The starting design was a 64-residue minibinder that lay against an exposed strand of its target, 6-carboxy-5,6,7,8-tetrahydropterin synthase from a bacterium of the FCB group.

Target sequence: MPISYLTRIVEFSATHTIRRADWTEEQNVREFGRAAGEHGHRYQCRVTVKGPLAAEAGGVMSLETLDGLLAREITHRLDGRSINQALPEFGLEAGRRLATGEALAVSVWERIAPQLPRGVHLHAVRIQEGPHLYSEYFGEA

Starting binder sequence: MKKLRIVIDKAEDYRIKVVDGLFIVVYRVDGEPYPVVVYAVDISPRRLPDGRLVIDIDIDDDNQ

Structure prediction before any mutation:
């Protein structure tokens, strides 16, 4: 069966702080600069899934299903919120992930992938956090 | 090894520093510096013919 691709996009505004709990305030400011303070972006998240075409879905999978999944797992969790507070993997405690765009792409992948219909897989998650910068995750090699 | 890519489309130049296991890429746009912080096993920056800065990132599979 040939593999086709479906891309859906959500946008949200969120804040984040890039900090290590095991560093002093001075170390965090020195190394991360303004990112060590709470600041915000207008994010765009592009999710691409792949699989064979399903006649009953009118494509790789139902658009309504994919859009609902992205709204539930991404937009509704993050819009108008702090990423560090909204997603526990980005909490400010020691051992948590830094709330970077690339780490967010991985987190989105991990939250979406297990909820896709049988035979449908993630191809890529792209997080754009500014006009010049995006991060893209393709899963395991 | 998990594979990530960061793309910066108007970086004039950049430098990389490694601090306590983190890669910090500082790039400039219109003379102003911006940090990108990456927790990775290794990073591989390259310029595309159109001038974009692409940073390929290798993440430890056990890092999660």
């Amino acid at each position: 069966m040939p593999i086709s691709y479906l891309t859906r996009i959500v946008e949200f505004s969120a804040t984040h702080t890039i900090r290590r709990a095991d560093w002093t305030e001075e170390q965090n400011v020195r190394e991360f600069g303004r990112a060590a303070g709470e600041h915000g972006h207008r994010y765009q998240c592009r999710v691409t899934v792949k699989g064979p075409l399903a006649a009953e879905a009118g494509g790789v999978m139902s658009l309504e299903t994919l859009d609902g999944l992205l709204a539930r797992e991404i937009t509704h969790r993050l819009d108008g919120r702090s990423i560090n507070q909204a997603l526990p993997e980005f909490g400010l405690e020691a051992g948590r992930r830094l709330a970077t765009g690339e780490a967010l792409a991985v987190s989105v992948w991990e939250r979406i992938a297990p909820q896709l219909p049988r035979g449908v897989h993630l191809h890529a998650v792209r997080i754009q956090e500014g006009p010049h910068l995006y991060s893209e995750y393709f899963g395991e090699a | 090894m998990k594979k990530l890519r960061i793309v910066i489309d108007k970086a004039e130049d950049y430098r990389i520093k490694v601090v306590d296991g983190l890669f910090i890429v500082v790039y400039r746009v219109d003379g102003e510096p911006y940090p990108v912080v990456v927790y990775a096993v290794d990073i591989s920056p390259r310029r595309l013919p159109d001038g974009r800065l692409v940073i390929d990132i290798d993440i430890d599979d056990d890092n999660q």

All structures and binding outcomes described here were computed, and none was measured in the laboratory.

The binder's first strand and the loop after it paired with the target, backbone to backbone, from binder K3 opposite target F138 to binder D9 opposite target H132. Along this stretch, binder L4 and I6 rested on the helix bearing target E102, and binder K2 formed a salt bridge with target E110. In a second patch, binder V19, L22, I24 and V37 covered a surface around target W23 and F32. Salt bridges flanked it, from binder K17 to target E31 and from binder D20 to target R20.

## Variant 1: D9N

Changing binder D9 to asparagine was predicted to be tolerated, with no clear gain. This loop residue kept its backbone hydrogen bond and packing with target H132, and the new amide, a donor as well as an acceptor, bonded to the backbone of target P131. Elsewhere, binder V29 reached target H132 while binder I24 left target F32. The starting design remained the running best.

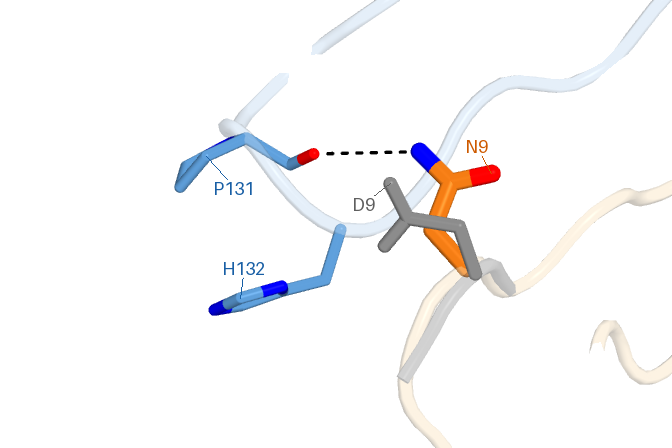
Binder mutation D9N beside target P131 and H132, with the old side chain in gray, the new one in orange and target residues in blue. Dashes in these pictures mark polar contacts in a single prediction; some don't hold up in repeat predictions, and the text doesn't count them.

## Variant 2: K2V, I24K

Together, K2V and I24K were computed to be highly unfavorable, and the binder could not be placed reliably. Valine could not replace the first-strand salt bridge to target E110, while lysine put a charge where the third strand had packed against target E31 and F32. Either mutation could have been responsible.

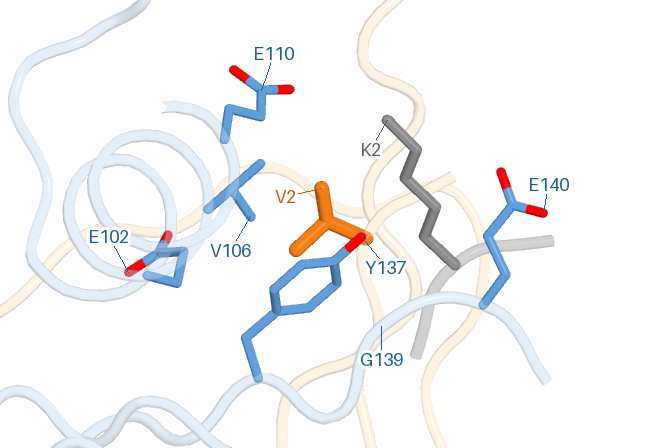
K2V near target E102, V106, E110, Y137, G139 and E140, with the variant overlaid on the earlier pose.

## Variant 3: K2R, K3N

The first-strand pair K2R and K3N was predicted to be advantageous and became the running best. Binder R2 gave up the lysine's contacts with target E110 and Y137, while N3 still bonded to the backbones of target F138 and G139. Farther along, binder R5 gained a salt bridge with target E136, and binder R52 a hydrogen bond to target Y134. The benefit may have been indirect, and neither mutation could be credited alone.

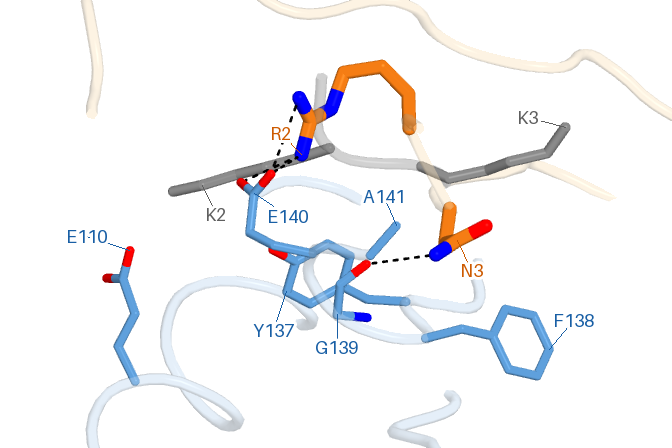
K2R and K3N with target E110, Y137, F138, G139, E140 and A141.

## Variant 4: I6V

Shortening binder I6 to valine was computed to be favorable, and the mutation was carried forward. Valine kept both the branched shape that suits a strand and the packing against target E102. Binder Y39 gained contacts with target R20 and L98, although binder R5 and D20 lost their salt bridges. The smaller side chain perhaps let the binder settle differently against the target.

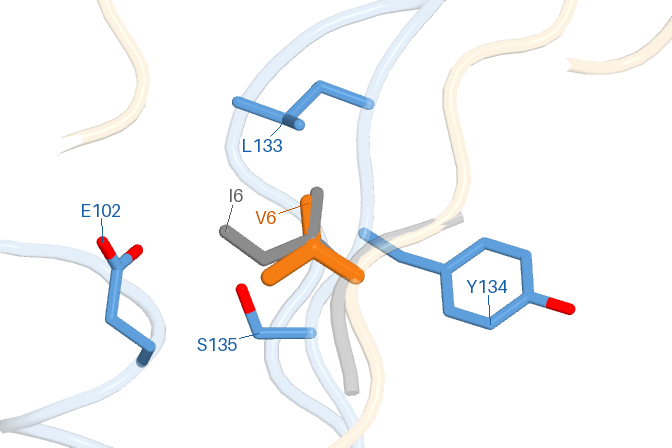
I6V among target E102, L133, Y134 and S135.

## Variant 5: K10A, K17E, I24R

Combining K10A, K17E and I24R was predicted to be severely damaging, with no dependable model of the complex. Alanine removed a loop side chain that had rested on target H132. On the second strand, glutamate reversed the charge that had paired with target E31, plausibly turning attraction into repulsion. Arginine added bulk and charge where binder I24 had only grazed target E31 and F32.

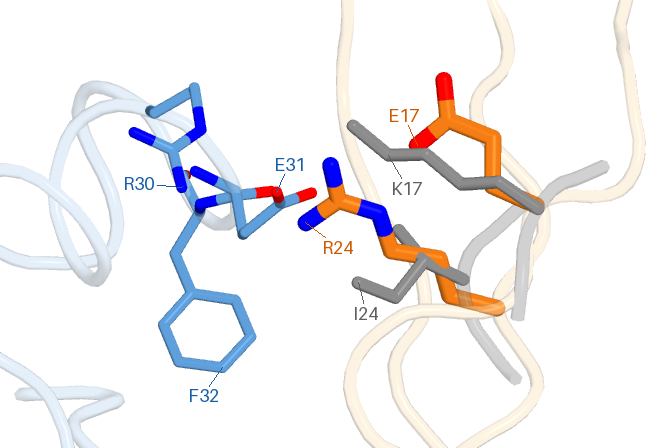
K17E and I24R near target R30, E31 and F32, with the variant superposed on the earlier pose.

## Variant 6: V6M, V38E, Q64K

The set V6M, V38E and Q64K was computed to be strongly unfavorable, and its position on the target was uncertain. Methionine may have crowded the site where binder V6 met target E102, and the fourth-strand glutamate may have been repelled by that same acid, which binder V38 had brushed. The binder's terminal Q64 had held no lasting contact.

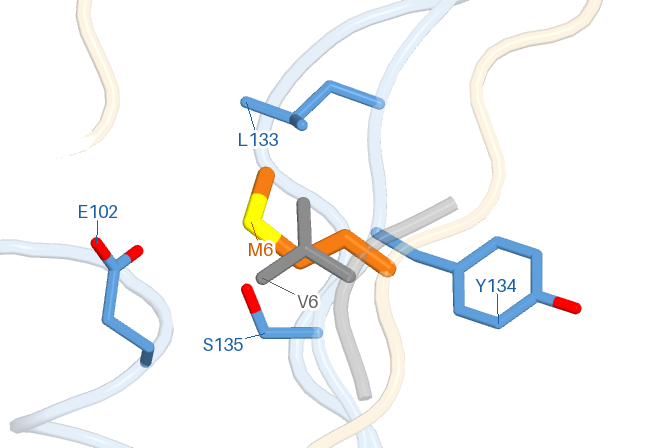
V6M near target E102, L133, Y134 and S135, with the variant placed in the earlier pose.

## Variant 7: L4F, D9E, D20G

Introducing L4F, D9E and D20G was predicted to be very damaging, and no trustworthy arrangement emerged. Phenylalanine may have been too large for the space binder L4 filled against target E102 and Y137. In the loops, D9E lengthened a residue bonded to target H132, and D20G stripped the side chain from one bonded to target R20 and W23. Their effects could not be separated.

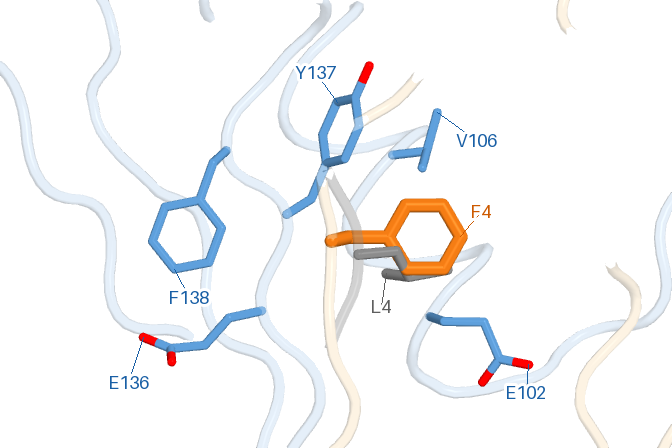
L4F with target E102, V106, E136, Y137 and F138.

## Variant 8: V7H, K10T, E32D

With V7H, K10T and E32D, the outcome was computed to be highly unfavorable. Binder V7 had packed on target Y134 and binder K10 on target H132, whereas binder E32 had no stable partner. Two neighboring contacts were thus altered at once, but the model was too uncertain to show what replaced them.

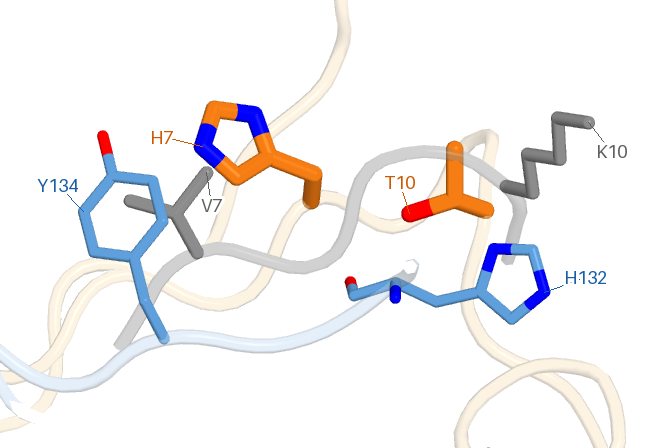
V7H and K10T beside target H132 and Y134, with the variant overlaid on the earlier pose.

## Variant 9: D9N

On the current running best, D9N was again predicted to be tolerated and was not retained. Asparagine traded the aspartate's additional hydrogen bond to target H132 for one to the backbone of target P131. The backbone pairing with H132 survived, which may explain why acid and amide served about equally.

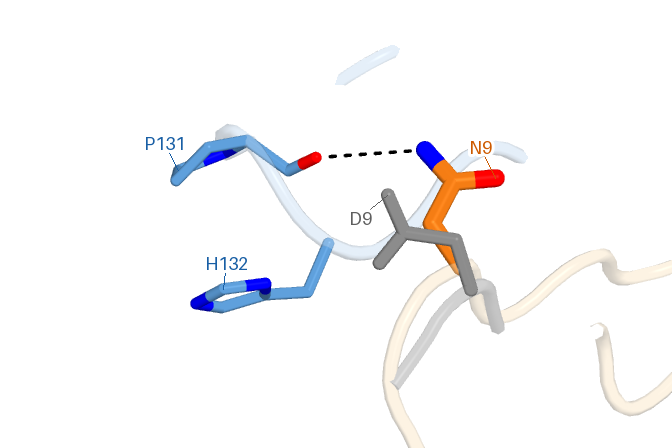
D9N next to target P131 and H132.

## Variant 10: D9N, P33E

Pairing D9N with P33E was computed to be unfavorable. Binder N9 behaved as before, which pointed to P33E as the cause in this background, although neither proline nor glutamate steadily touched the target. Binder V37 and Y39 lost hydrogen bonds to target E102 and R20, respectively, suggesting a shift along the fourth strand. A restored salt bridge from binder R5 to target E136 did not compensate.

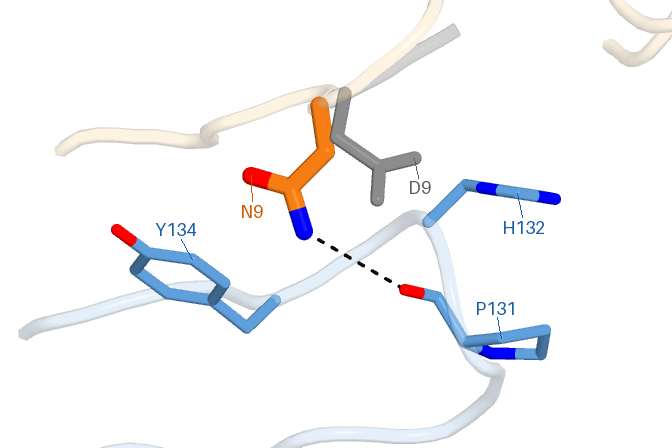
D9N with target P131, H132 and Y134.

## Variant 11: V6Q, D20S, P35L

The mutations V6Q, D20S and P35L were predicted to be severely damaging. The binder moved to another pose, and these positions lost their contacts: V6 with target E102, D20 with target R20 and W23, and P35 with target F32. Disturbing the paired strand and the second patch together may have left too little to hold the original arrangement.

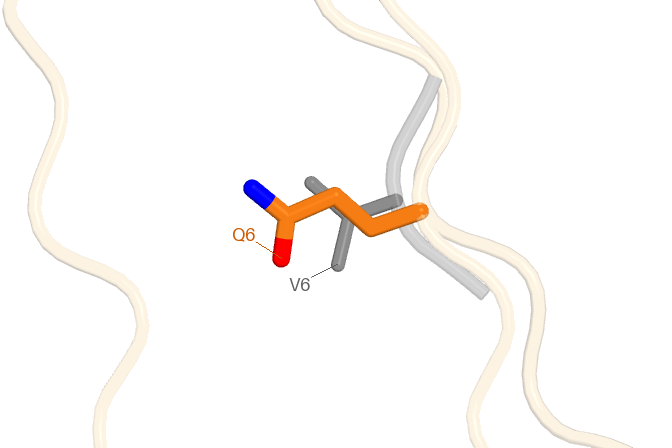
V6Q with the old binder overlaid on the new pose and no target residue close enough to draw.

## Variant 12: V7H, P35V

V7H with P35V was predicted to be tolerated, leaving the running best unchanged. Binder H7 kept the backbone bond and packing with target Y134 and added hydrogen bonds to target Y134 and E136, while binder V35 took over the proline's contact with target F32. Histidine could therefore fit here, which suggested that it had not by itself caused the outcome of variant 8.

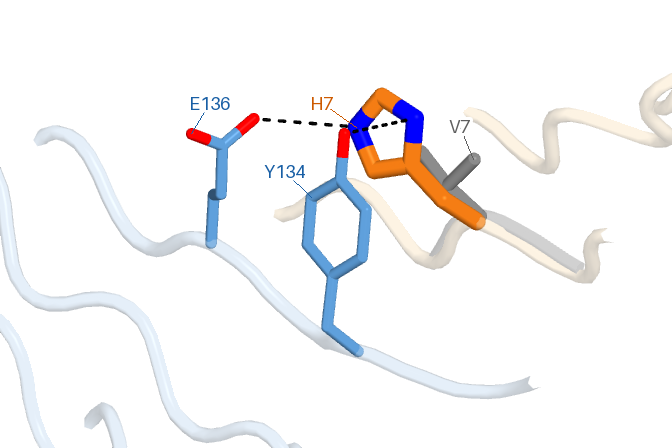
V7H beside target Y134 and E136.

## Variant 13: N3K, P33E, I59L

Making N3K, P33E and I59L together was computed to be favorable, and all three entered the running best. The restored binder K3 paired with the backbones of target F138 and G139 and leaned on target A141. On the sixth strand, binder L59 packed against target Y137, which isoleucine had scarcely reached. Binder E33 still had no steady contact. Given variant 10, the gain more plausibly came from the other two mutations, though neither was tested alone.

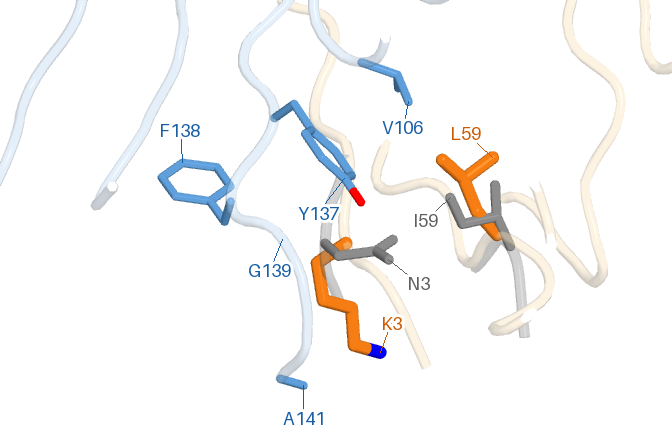
N3K and I59L with target V106, Y137, F138, G139 and A141.

## Variant 14: M1W, L4M, V37N

The combination of M1W, L4M and V37N was predicted to be very damaging, and no reliable complex resulted. Tryptophan enlarged the terminal residue paired with target A141, and methionine reshaped the side chain against target E102 and Y137. Asparagine put a polar amide where binder V37 had met the ring of target F32. Poorer nonpolar packing was one possible cause.

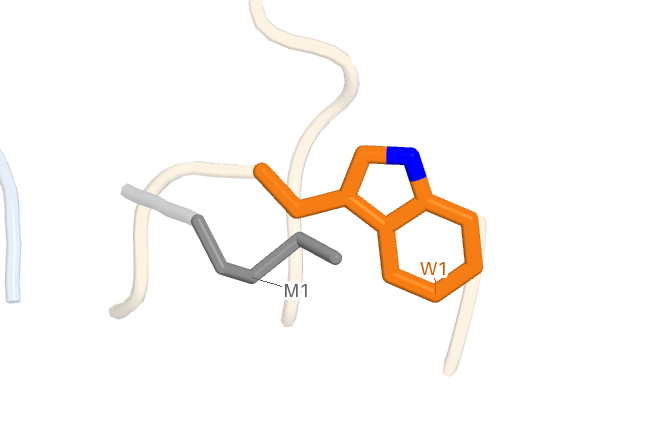
M1W with the variant placed in the earlier pose and no target residue near enough to draw.

## Variant 15: R2K, R5A

Replacing two binder arginines through R2K and R5A was computed to be strongly unfavorable. Binder R2 had by now settled against target Y137, G139 and E140, and lysine kept none of these contacts. Binder A5 retained the backbone bond to target E136, but lacked a positive charge to complement that acid, and alanine generally favors strands less. Either change may have contributed.

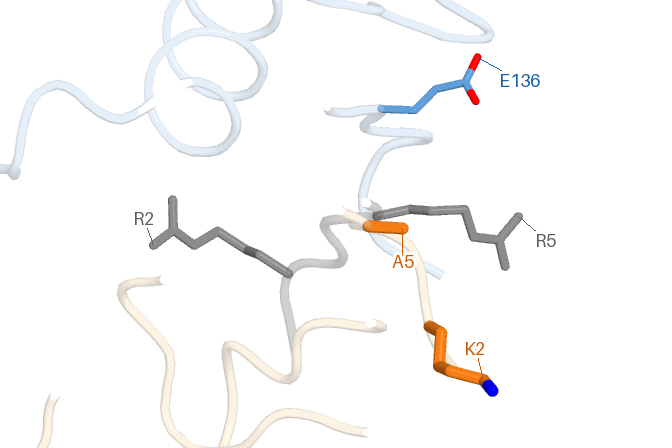
R2K and R5A with target E136, the old binder superposed on the new pose.

## Variant 16: L22F

The single mutation L22F was predicted to be severely damaging. On the third strand, leucine had packed against target F32 and L98, whereas phenylalanine kept L98 but exchanged F32 for target R20. Binder Y39 lost its hydrogen bond to that arginine, and binder V6 lost contact with target E102. The rigid ring probably fitted the site poorly and displaced its neighbors.

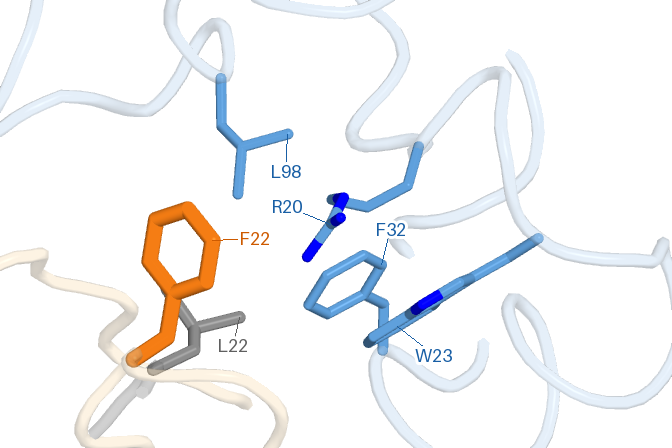
L22F among target R20, W23, F32 and L98.

## Variant 17: V7F, Y39Q

Together, V7F and Y39Q were computed to be unfavorable. Binder F7 kept its pairing with target Y134 and extended its packing to target E136. In the loop, binder Q39 bonded to target L98 and E102 but lacked the tyrosine's bond to target R20. That loss, or the reduced packing of binder R2, V6 and P35, may have outweighed the new contacts.

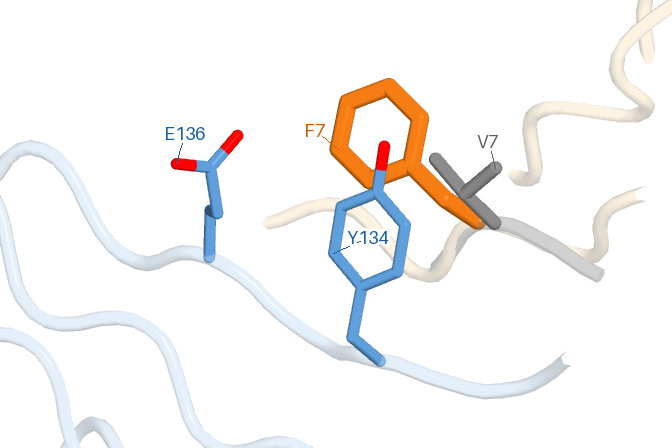
V7F next to target Y134 and E136.

## Variant 18: R2Y, L4K, D20Y

The set R2Y, L4K and D20Y was predicted to be highly damaging. The binder adopted a different pose in which none of the three held a steady contact. Lysine brought charge to the leucine site against target E102 and Y137, while tyrosines replaced the residues that had engaged the target's terminal segment and its R20 and W23. Any of these could have dislodged the binder.

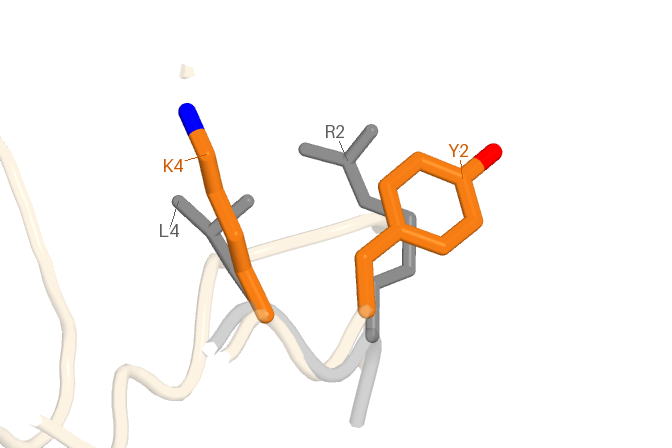
R2Y and L4K with the old binder overlaid on the new pose and no target residue within drawing range.

## The resulting design and the target's preferences

Variant 13 was the best overall and was predicted to be far more favorable than the start. It carried K2R, I6V, P33E and I59L, with position 3 returned to lysine, and its interface was modelled with confidence.

Final binder sequence: MRKLRVVIDKAEDYRIKVVDGLFIVVYRVDGEEYPVVVYAVDISPRRLPDGRLVIDIDLDDDNQ

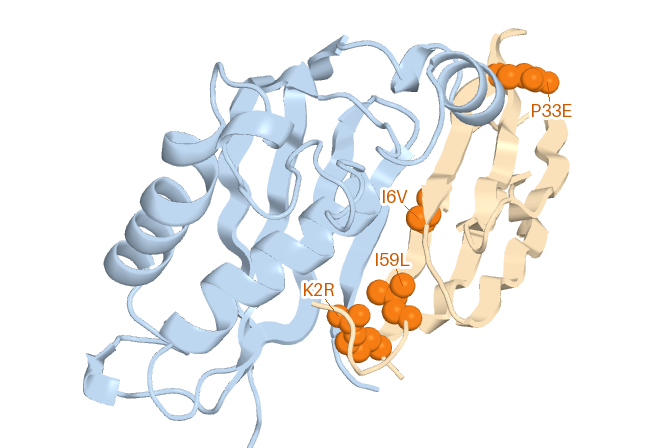
The whole final complex, with the target pale blue, the binder pale orange and side chains that differ from the start as orange spheres.

The predictions favored a binder whose first nine residues paired by their backbone with target H132 through A141. The best arrangement had arginine at binder position 2, lysine at 3, arginine at 5, and leucines at 4 and 59 against target Y137. Compact valine at 6, facing target E102, was the only gain isolated by a single mutation. Binder position 9 accepted aspartate or asparagine, and position 7 accepted histidine in one combination, without clear benefit from the new hydrogen bonds.

At the second patch, the predictions favored leucine over phenylalanine at binder position 22, against target F32 and L98. Small nonpolar residues at binder positions 19, 35 and 37 completed the packing, bordered by binder K17 facing target E31, binder D20 facing target R20 and W23, and binder Y39 facing target R20. They argued against bulk or charge at binder position 4, long side chains at 6, positive charge at 24, acids at 17 or 38, and replacement of D20, although each of these cautions came from mutations made in combination.